A methionine on a loop of the target, a dehydrogenase from Graphocephala atropunctata, meets side chains from two helices of the starting minibinder. Around it lies a largely hydrophobic site, contacted mostly by the third of the binder's three helices. All structures and binding effects described here are computed predictions, not measurements.

Target sequence: MDKRTVLVTGVSSGVGRHLSRQLVQKGVTVIGVARTEASLQELAEELKSGPGQFHYKKVDIANEAEVIELFAWIEGNQKKIDVLINNAGVFNFATLTDGKLEEWKVVVDTIVTGYSIVTREAVKSMKKHQISDGLIINIQSVCAKVVLPMGAYMYSACEHALDVLGSGLRHELQQQQLPIRISKINPSLIKTEKVANNPAYNQMPAVEMQDVADCVVYLLGAPKHVEISDITLRPINSPF

Starting binder: SSEFEEYLAELLEEVREEIDDEDELYRRMREALDEHFEYLEDNSDDFDEDDRSEDMFRFFLFLLYLRAIFRARN

Predicted starting complex, target first:
Amino acid sequence: MDKRTVLVTGVSSGVGRHLSRQLVQKGVTVIGVARTEASLQELAEELKSGPGQFHYKKVDIANEAEVIELFAWIEGNQKKIDVLINNAGVFNFATLTDGKLEEWKVVVDTIVTGYSIVTREAVKSMKKHQISDGLIINIQSVCAKVVLPMGAYMYSACEHALDVLGSGLRHELQQQQLPIRISKINPSLIKTEKVANNPAYNQMPAVEMQDVADCVVYLLGAPKHVEISDITLRPINSPF
Amino acid sequence: SSEFEEYLAELLEEVREEIDDEDELYRRMREALDEHFEYLEDNSDDFDEDDRSEDMFRFFLFLLYLRAIFRARN
Repeated sequence: MDKRTVLVTGVSSGVGRHLSRQLVQKGVTVIGVARTEASLQELAEELKSGPGQFHYKKVDIANEAEVIELFAWIEGNQKKIDVLINNAGVFNFATLTDGKLEEWKVVVDTIVTGYSIVTREAVKSMKKHQISDGLIINIQSVCAKVVLPMGAYMYSACEHALDVLGSGLRHELQQQQLPIRISKINPSLIKTEKVANNPAYNQMPAVEMQDVADCVVYLLGAPKHVEISDITLRPINSPF
Repeated sequence: SSEFEEYLAELLEEVREEIDDEDELYRRMREALDEHFEYLEDNSDDFDEDDRSEDMFRFFLFLLYLRAIFRARN
């Protein structure tokens, strides 16, 4: 595990931030990306004592040029990734009957297109460096598996598309005989600090950020001949 | 906690104890949605794009939770 170099998207807060801490604590080299420079700098200061390493770059994954620059920067710093964790998320309340195009495009451009761009470049990098045990983990949501009411249908459509694209990628990797596995994690509500500190939201059943991190650690430790394809987790008694 | 957070906590308690009509539930949920958009606008300097997105998702799950509590009681 401590020999792994892991690229994590969406590390400025929540699960991505917590996961970066957990992986660095286990001796892993983490490359973290997010759209907020100040949050990245703060996390890097927190993690500088190790035992692993944390490196960061400000990247919007919906911006192809920035993603291409990210991978050039990784190579220029003599790093090669063997794990990609797609965790960057975006949400928007945009109904199908009244939503604005830009509101719809926000979720499409990040979840469908952005994840695809990052994943494409990660696979190229792993091929180039002849990674012998590659892993791509998509952090999705329960909205990738069900359609929940209340006007988030474009988001749920994008989450379902992400799920399909992950399965399609698995077929392409198999056809090319690339040693890269695909795993999906589908959490429901996660008890982040923002949830815990809100007197309304903290009353909702939630999984802990550590519950998601434990799934990631389990996937990282799986034998390379085993592809654990899908994990869905909810708090007990979750209504969704 | 902010005034909006207190509003949400009060709404949750009303759904638990007082609201017994589905039309009223959805009326209060639409009102809460409007209040949430106003809250985001009034505090836009405190939210980058990621913060705004995450806040909207948490609020979405809260609305679903209100509906689930209502249905369990009725």

Each round changes the template, meaning the best binder so far. The binder has 74 residues, so any higher number belongs to the target.

## Round 1: D48V

What happens when Asp48, in the loop before helix 3, becomes valine?

Prediction: The design ranks far worse. Asp48 hydrogen-bonds to the target's Thr36, which valine's side chain cannot do. The variant has no reliable pose, suggesting that this polar loop residue helps seat the binder.

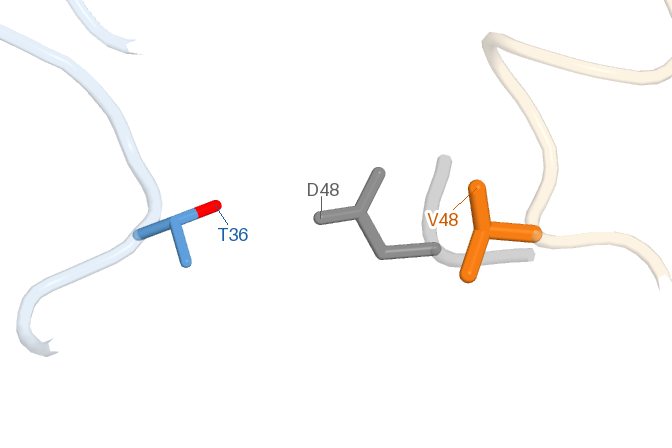
D48V beside target Thr36, with the old side chain gray, the new one orange and the target blue. Here and below, any dashes link polar atoms that lie close in one sampled model; the description keeps to bonds found in a majority of the models.

## Round 2: R16S

Can serine stand in for Arg16 on helix 1?

Prediction: The variant is less likely to bind, by the model. Arginine hydrogen-bonds to the target's Gln203, while serine, probably too short, makes no lasting contact. Elsewhere, binder Arg58 gains a backbone hydrogen bond to Tyr201, but binder Glu54 and Leu64 lose the target's Ser13 and Met150, respectively.

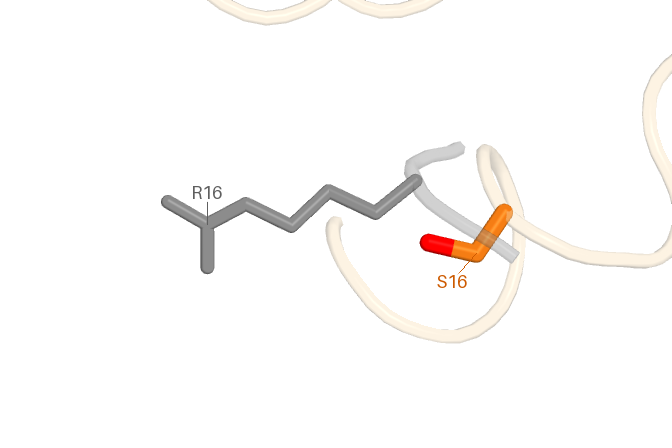
R16S, with the old binder overlaid on the new pose and no target residue near enough to draw.

## Round 3: M29L

How does leucine compare with Met29 on helix 2?

Prediction: It ranks better, and M29L enters the template. Both side chains rest against the target's Met150, so the contacts do not explain the gain. The less flexible leucine may be easier to hold in place.

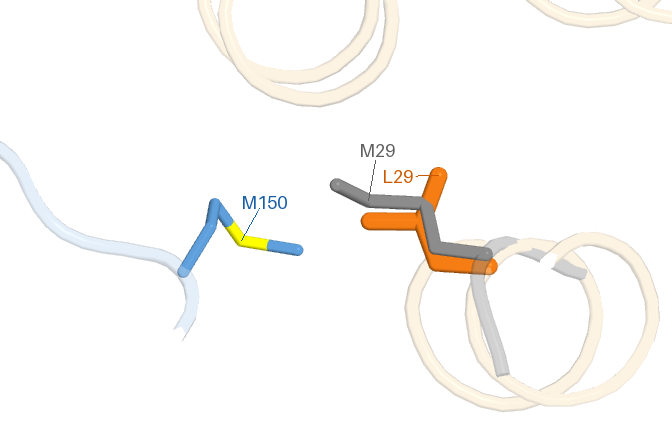
M29L next to target Met150.

## Round 4: R58L

What if Arg58 on helix 3 becomes an uncharged leucine?

Prediction: The ranking is about level, and the template stays. Either residue lies against the target's Lys194, Val195 and Tyr201, suggesting that arginine contributes mainly its hydrocarbon stem. Binder Asp51 and Glu54 gain contact with Lys194, while Glu54 loses its hydrogen bond to the target's Ser13.

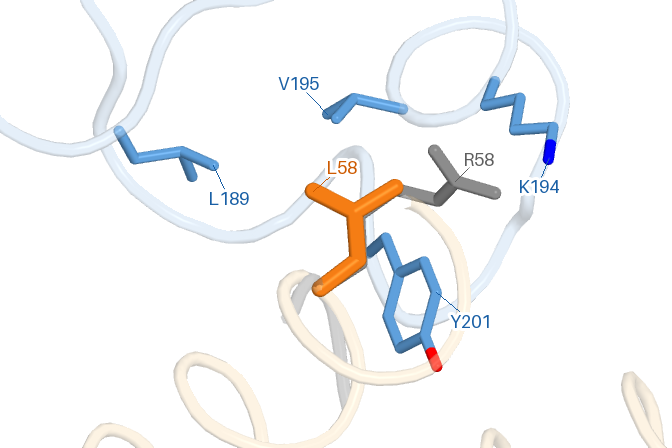
R58L among target Leu189, Lys194, Val195 and Tyr201.

## Round 5: Y65F

Does it matter whether position 65 on helix 3 is tyrosine or phenylalanine?

Prediction: The change is predicted to destabilize the complex greatly. Tyr65 nestles against the target's Gln203, Met204 and Pro205 and hydrogen-bonds to the Gln203 backbone. Phenylalanine lacks only the hydroxyl, yet the variant cannot be placed with confidence, so that bond is probably an anchor.

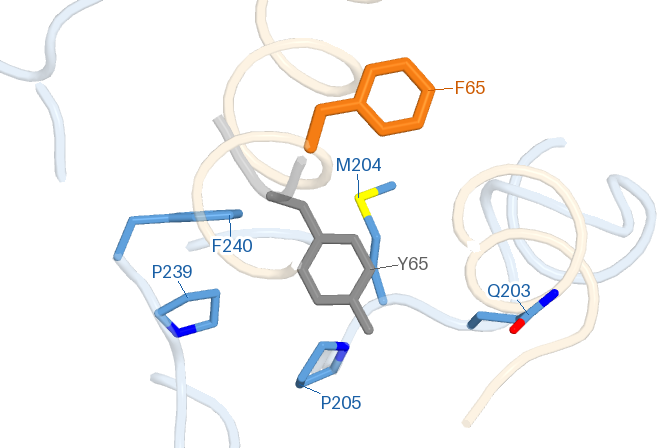
Y65F overlaid on the template's pose, near target Gln203, Met204 and Pro205.

## Round 6: E49D/Y65F

What if Y65F comes with a shorter acid at position 49, where helix 3 begins?

Prediction: The pair ranks far worse. The template's Glu49 forms a salt bridge with the target's Arg35, but the new pose is too uncertain to show whether aspartate reaches it. Y65F alone could account for the drop.

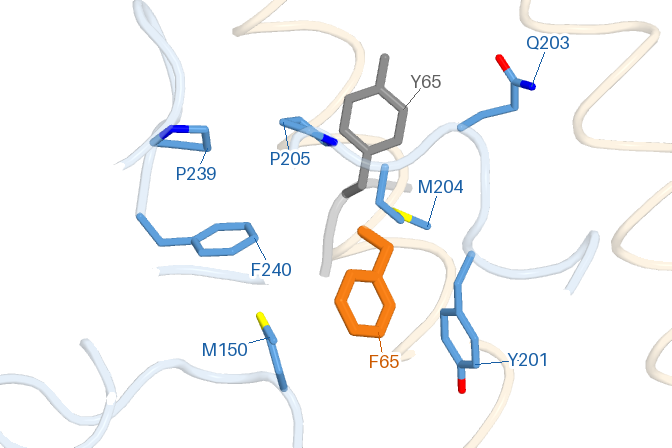
Y65F with target residues including Tyr201, Gln203 and Met204.

## Round 7: A9S/L64Q

What do two polar replacements do, serine on helix 1 and glutamine on helix 3?

Prediction: The design is more likely to bind, by the model, and both changes join the template. Leu64 touches the target's Leu148, Pro149, Met150 and Phe240. Gln64 still lies against Leu148 and Phe240, and its amide hydrogen-bonds to the Pro149 backbone. Binder Tyr26 and Leu33 now reach Met150, while binder Phe60 shifts from Met150 to Leu148.

Position 9 only grazes the target before and after. Glutamine is therefore the likelier contributor, though neither change is tested alone.

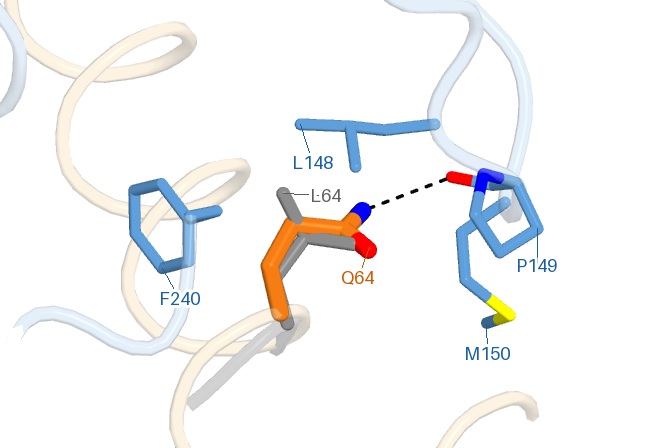
L64Q with target Leu148, Pro149, Met150 and Phe240.

## Round 8: L61M/Y65F

How does Y65F fare with methionine replacing Leu61, one helical turn away?

Prediction: Binding is far less likely, by the model. The template's Leu61 contacts the target's Leu189 and Phe240, but the variant has no trustworthy pose to compare. The missing Tyr65 hydroxyl could mask any effect of methionine.

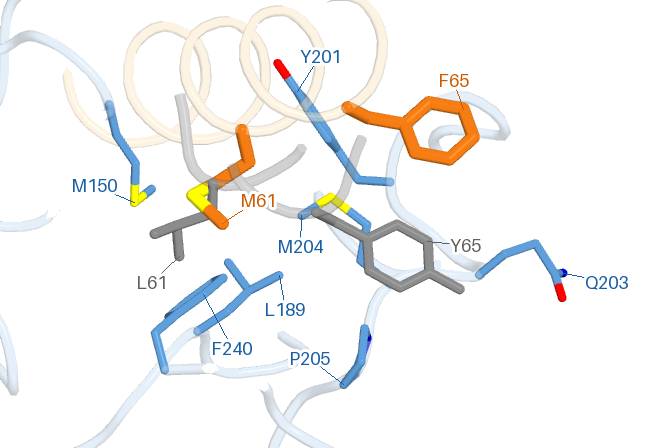
L61M/Y65F near target Leu189, Gln203, Met204 and Phe240.

## Round 9: R30Y/D55E

What follows from a tyrosine on helix 2 and a longer acid on helix 3?

Prediction: The design ranks far worse. Arg30 only brushes the target's Met150, whereas Tyr30 presses against it and hydrogen-bonds to the backbone of Met150 and Gly151. Asp55 has no stable target partner, whereas Glu55 touches and hydrogen-bonds to Tyr201. However, binder Leu29 and Leu33 both lose Met150, so the new bonds may come at the cost of more valuable packing.

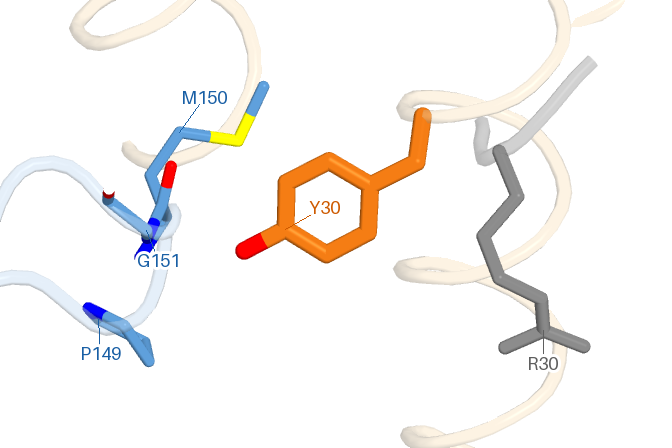
R30Y beside target Pro149, Met150 and Gly151.

## Round 10: M56N/Y65F

What if asparagine replaces Met56 on helix 3, alongside Y65F?

Prediction: The pair is predicted to destabilize the complex severely, and no dependable pose emerges. Met56 covers the target's Phe91, Asn92 and Phe93. A short amide probably suits those rings poorly, but its effect cannot be separated from that of Y65F.

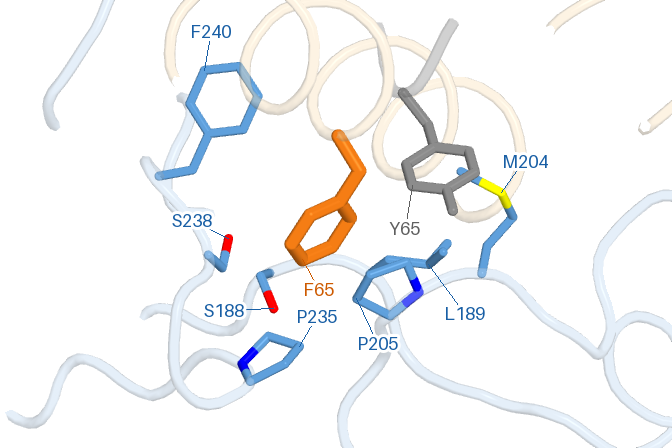
Y65F with target residues including Leu189, Met204, Pro205 and Phe240.

## Round 11: L61M/R67I

How does helix 3 respond to methionine at 61 and isoleucine at 67?

Prediction: Binding is about as likely as before, by the model, and neither change is kept. Met61 retains leucine's contacts with the target's Leu189 and Phe240. Arg67 leans on Pro149, while Ile67 only skims Pro149 and Met150. Both positions seem tolerant, unless opposing effects cancel.

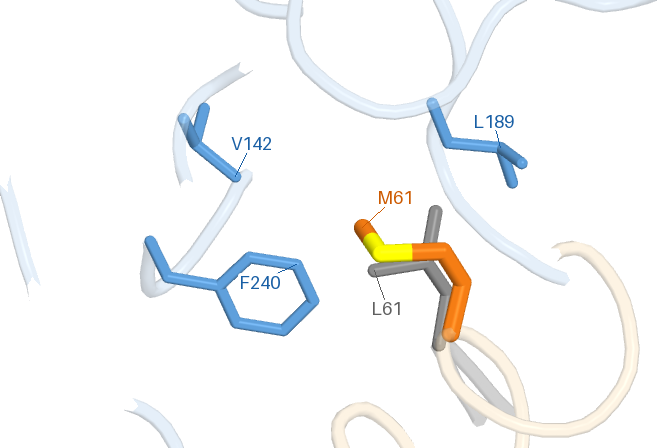
L61M among target Val142, Leu189 and Phe240.

## Round 12: R58L

Does leucine at 58 behave differently now that the template carries A9S/L64Q?

Prediction: It again ranks about the same, and Arg58 stays. Packing against the target's Lys194, Val195 and Tyr201 persists. Binder Asp51 gains a salt bridge and a backbone hydrogen bond with Lys194, perhaps offsetting the lost bond between binder Glu54 and target Ser13.

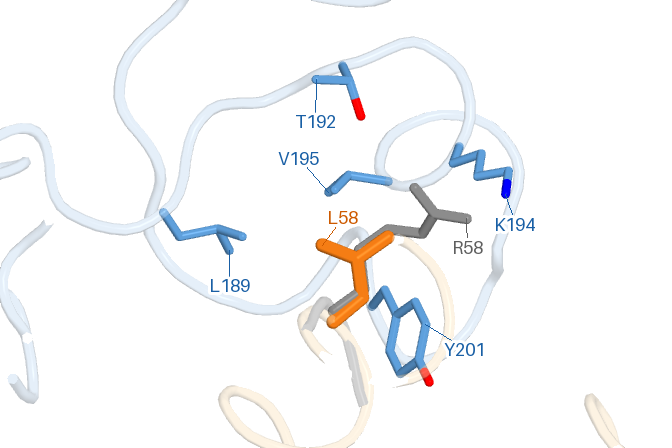
R58L near target Thr192, Lys194, Val195 and Tyr201.

## Round 13: Y65F

And what does Y65F do alone on this template?

Prediction: It ranks far worse. Without the hydroxyl that bonds to the target's Gln203 backbone, the pose is again uncertain. The hydrogen bond made by neighbouring binder Gln64 is apparently no substitute.

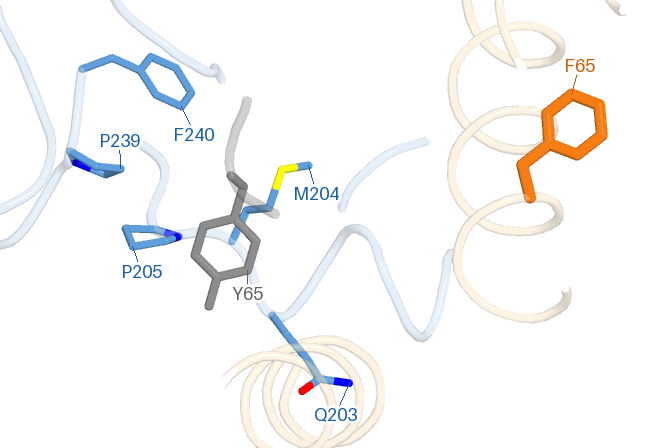
Y65F superimposed on the template's pose, beside target Gln203, Met204 and Pro205.

## Round 14: L12I/F59E

What comes of isoleucine at 12 on helix 1 with glutamate at 59 on helix 3?

Prediction: The variant is far less likely to bind, by the model, and has no convincing placement. In the template, Leu12 meets the target's Gln203 and Phe59 meets Phe93. Trading a ring for a charge beside Phe93 is the more plausible cause, although isoleucine, which favors helices less than leucine, may contribute.

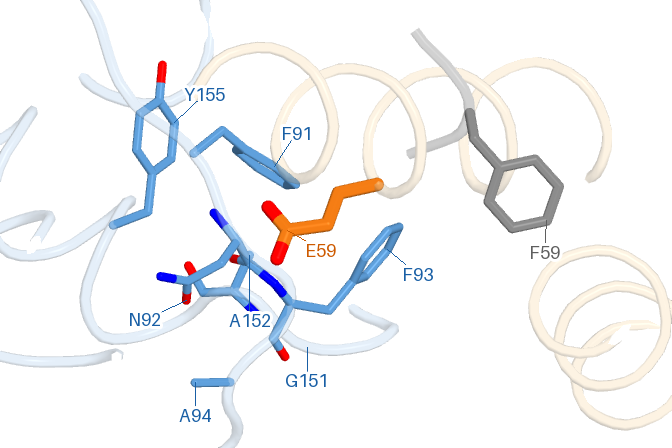
F59E overlaid on the template's pose, near target Phe91, Asn92 and Phe93.

## Round 15: R30Y

How does tyrosine at 30 fare without D55E?

Prediction: It is predicted to destabilize the complex greatly. Arg30 scarcely contacts the target's Met150, yet replacing it leaves the pose unresolved. R30Y could thus explain round 9 by itself, perhaps because the ring crowds the packing around Met150.

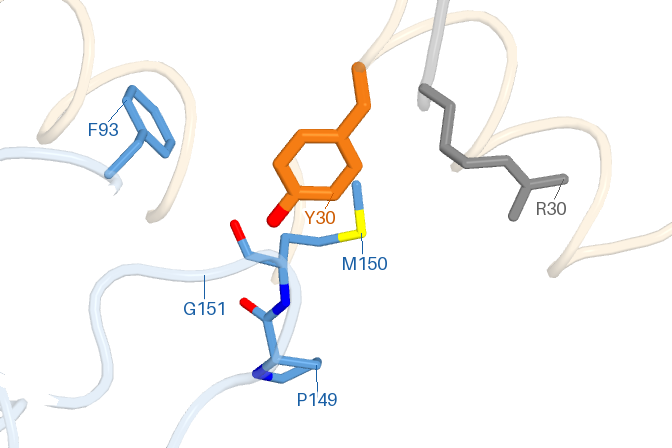
R30Y superimposed on the template's pose, with target Phe93, Pro149, Met150 and Gly151.

## Round 16: L12Y/L63F

What if two leucines, on helices 1 and 3, become aromatic?

Prediction: The design ranks far worse. Tyr12 keeps leucine's contact with the target's Gln203, as Phe63 does with Met150. But binder Arg16 loses its hydrogen bond to Gln203, binder Leu33 loses Met150, and binder Arg58 approaches the like-charged Lys194. The larger rings may displace their neighbours, though neither can be singled out.

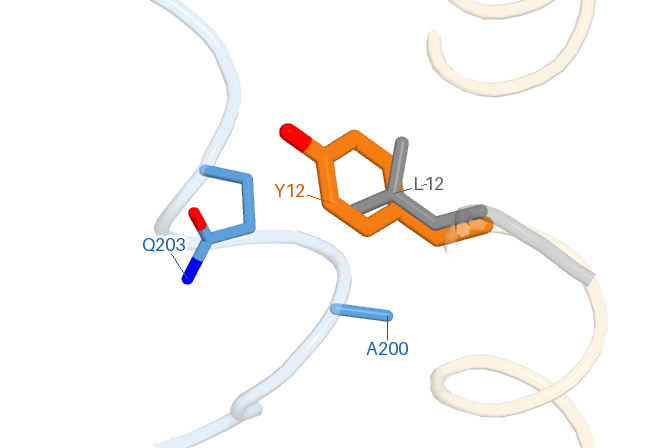
L12Y beside target Ala200 and Gln203.

## What the target asks of a binder

The best design comes from round 7, carries A9S/M29L/L64Q and ranks far better than the start, with a confidently predicted interface.

Final binder: SSEFEEYLSELLEEVREEIDDEDELYRRLREALDEHFEYLEDNSDDFDEDDRSEDMFRFFLFLQYLRAIFRARN

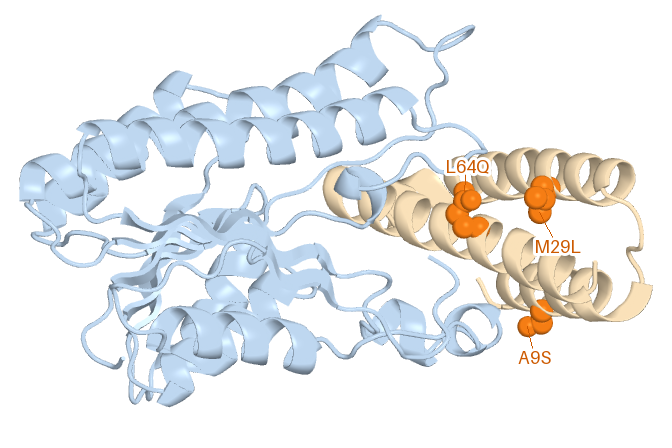
The whole final complex, with the target pale blue, the binder pale orange and the side chains changed by A9S/M29L/L64Q as orange spheres.

The predictions favor a hydrophobic face on binder helix 3. Met56, Phe57, Phe59 and Phe60 cover the target's Phe91 and Phe93 patch, while Leu61 meets Leu189 and Phe240, and Phe62 meets Tyr201 and Met204. Around the target's Met150, they favor leucines at binder positions 29, 33 and 63. Position 58 accepts arginine or leucine.

They also favor well-placed polar groups: Tyr65 and Arg16 bonding to the target's Gln203, Asp48 to its Thr36, and probably Gln64 to its Pro149 backbone. Binder Glu49 and Asp50 pair with the target's Arg35, though their individual worth is untested.

By the model, the changes to avoid are removing the Tyr65 hydroxyl and placing valine at 48, serine at 16 or tyrosine at 30. A charge at 59 and rings at 12 and 63 also look unfavorable, though that evidence comes only from paired changes.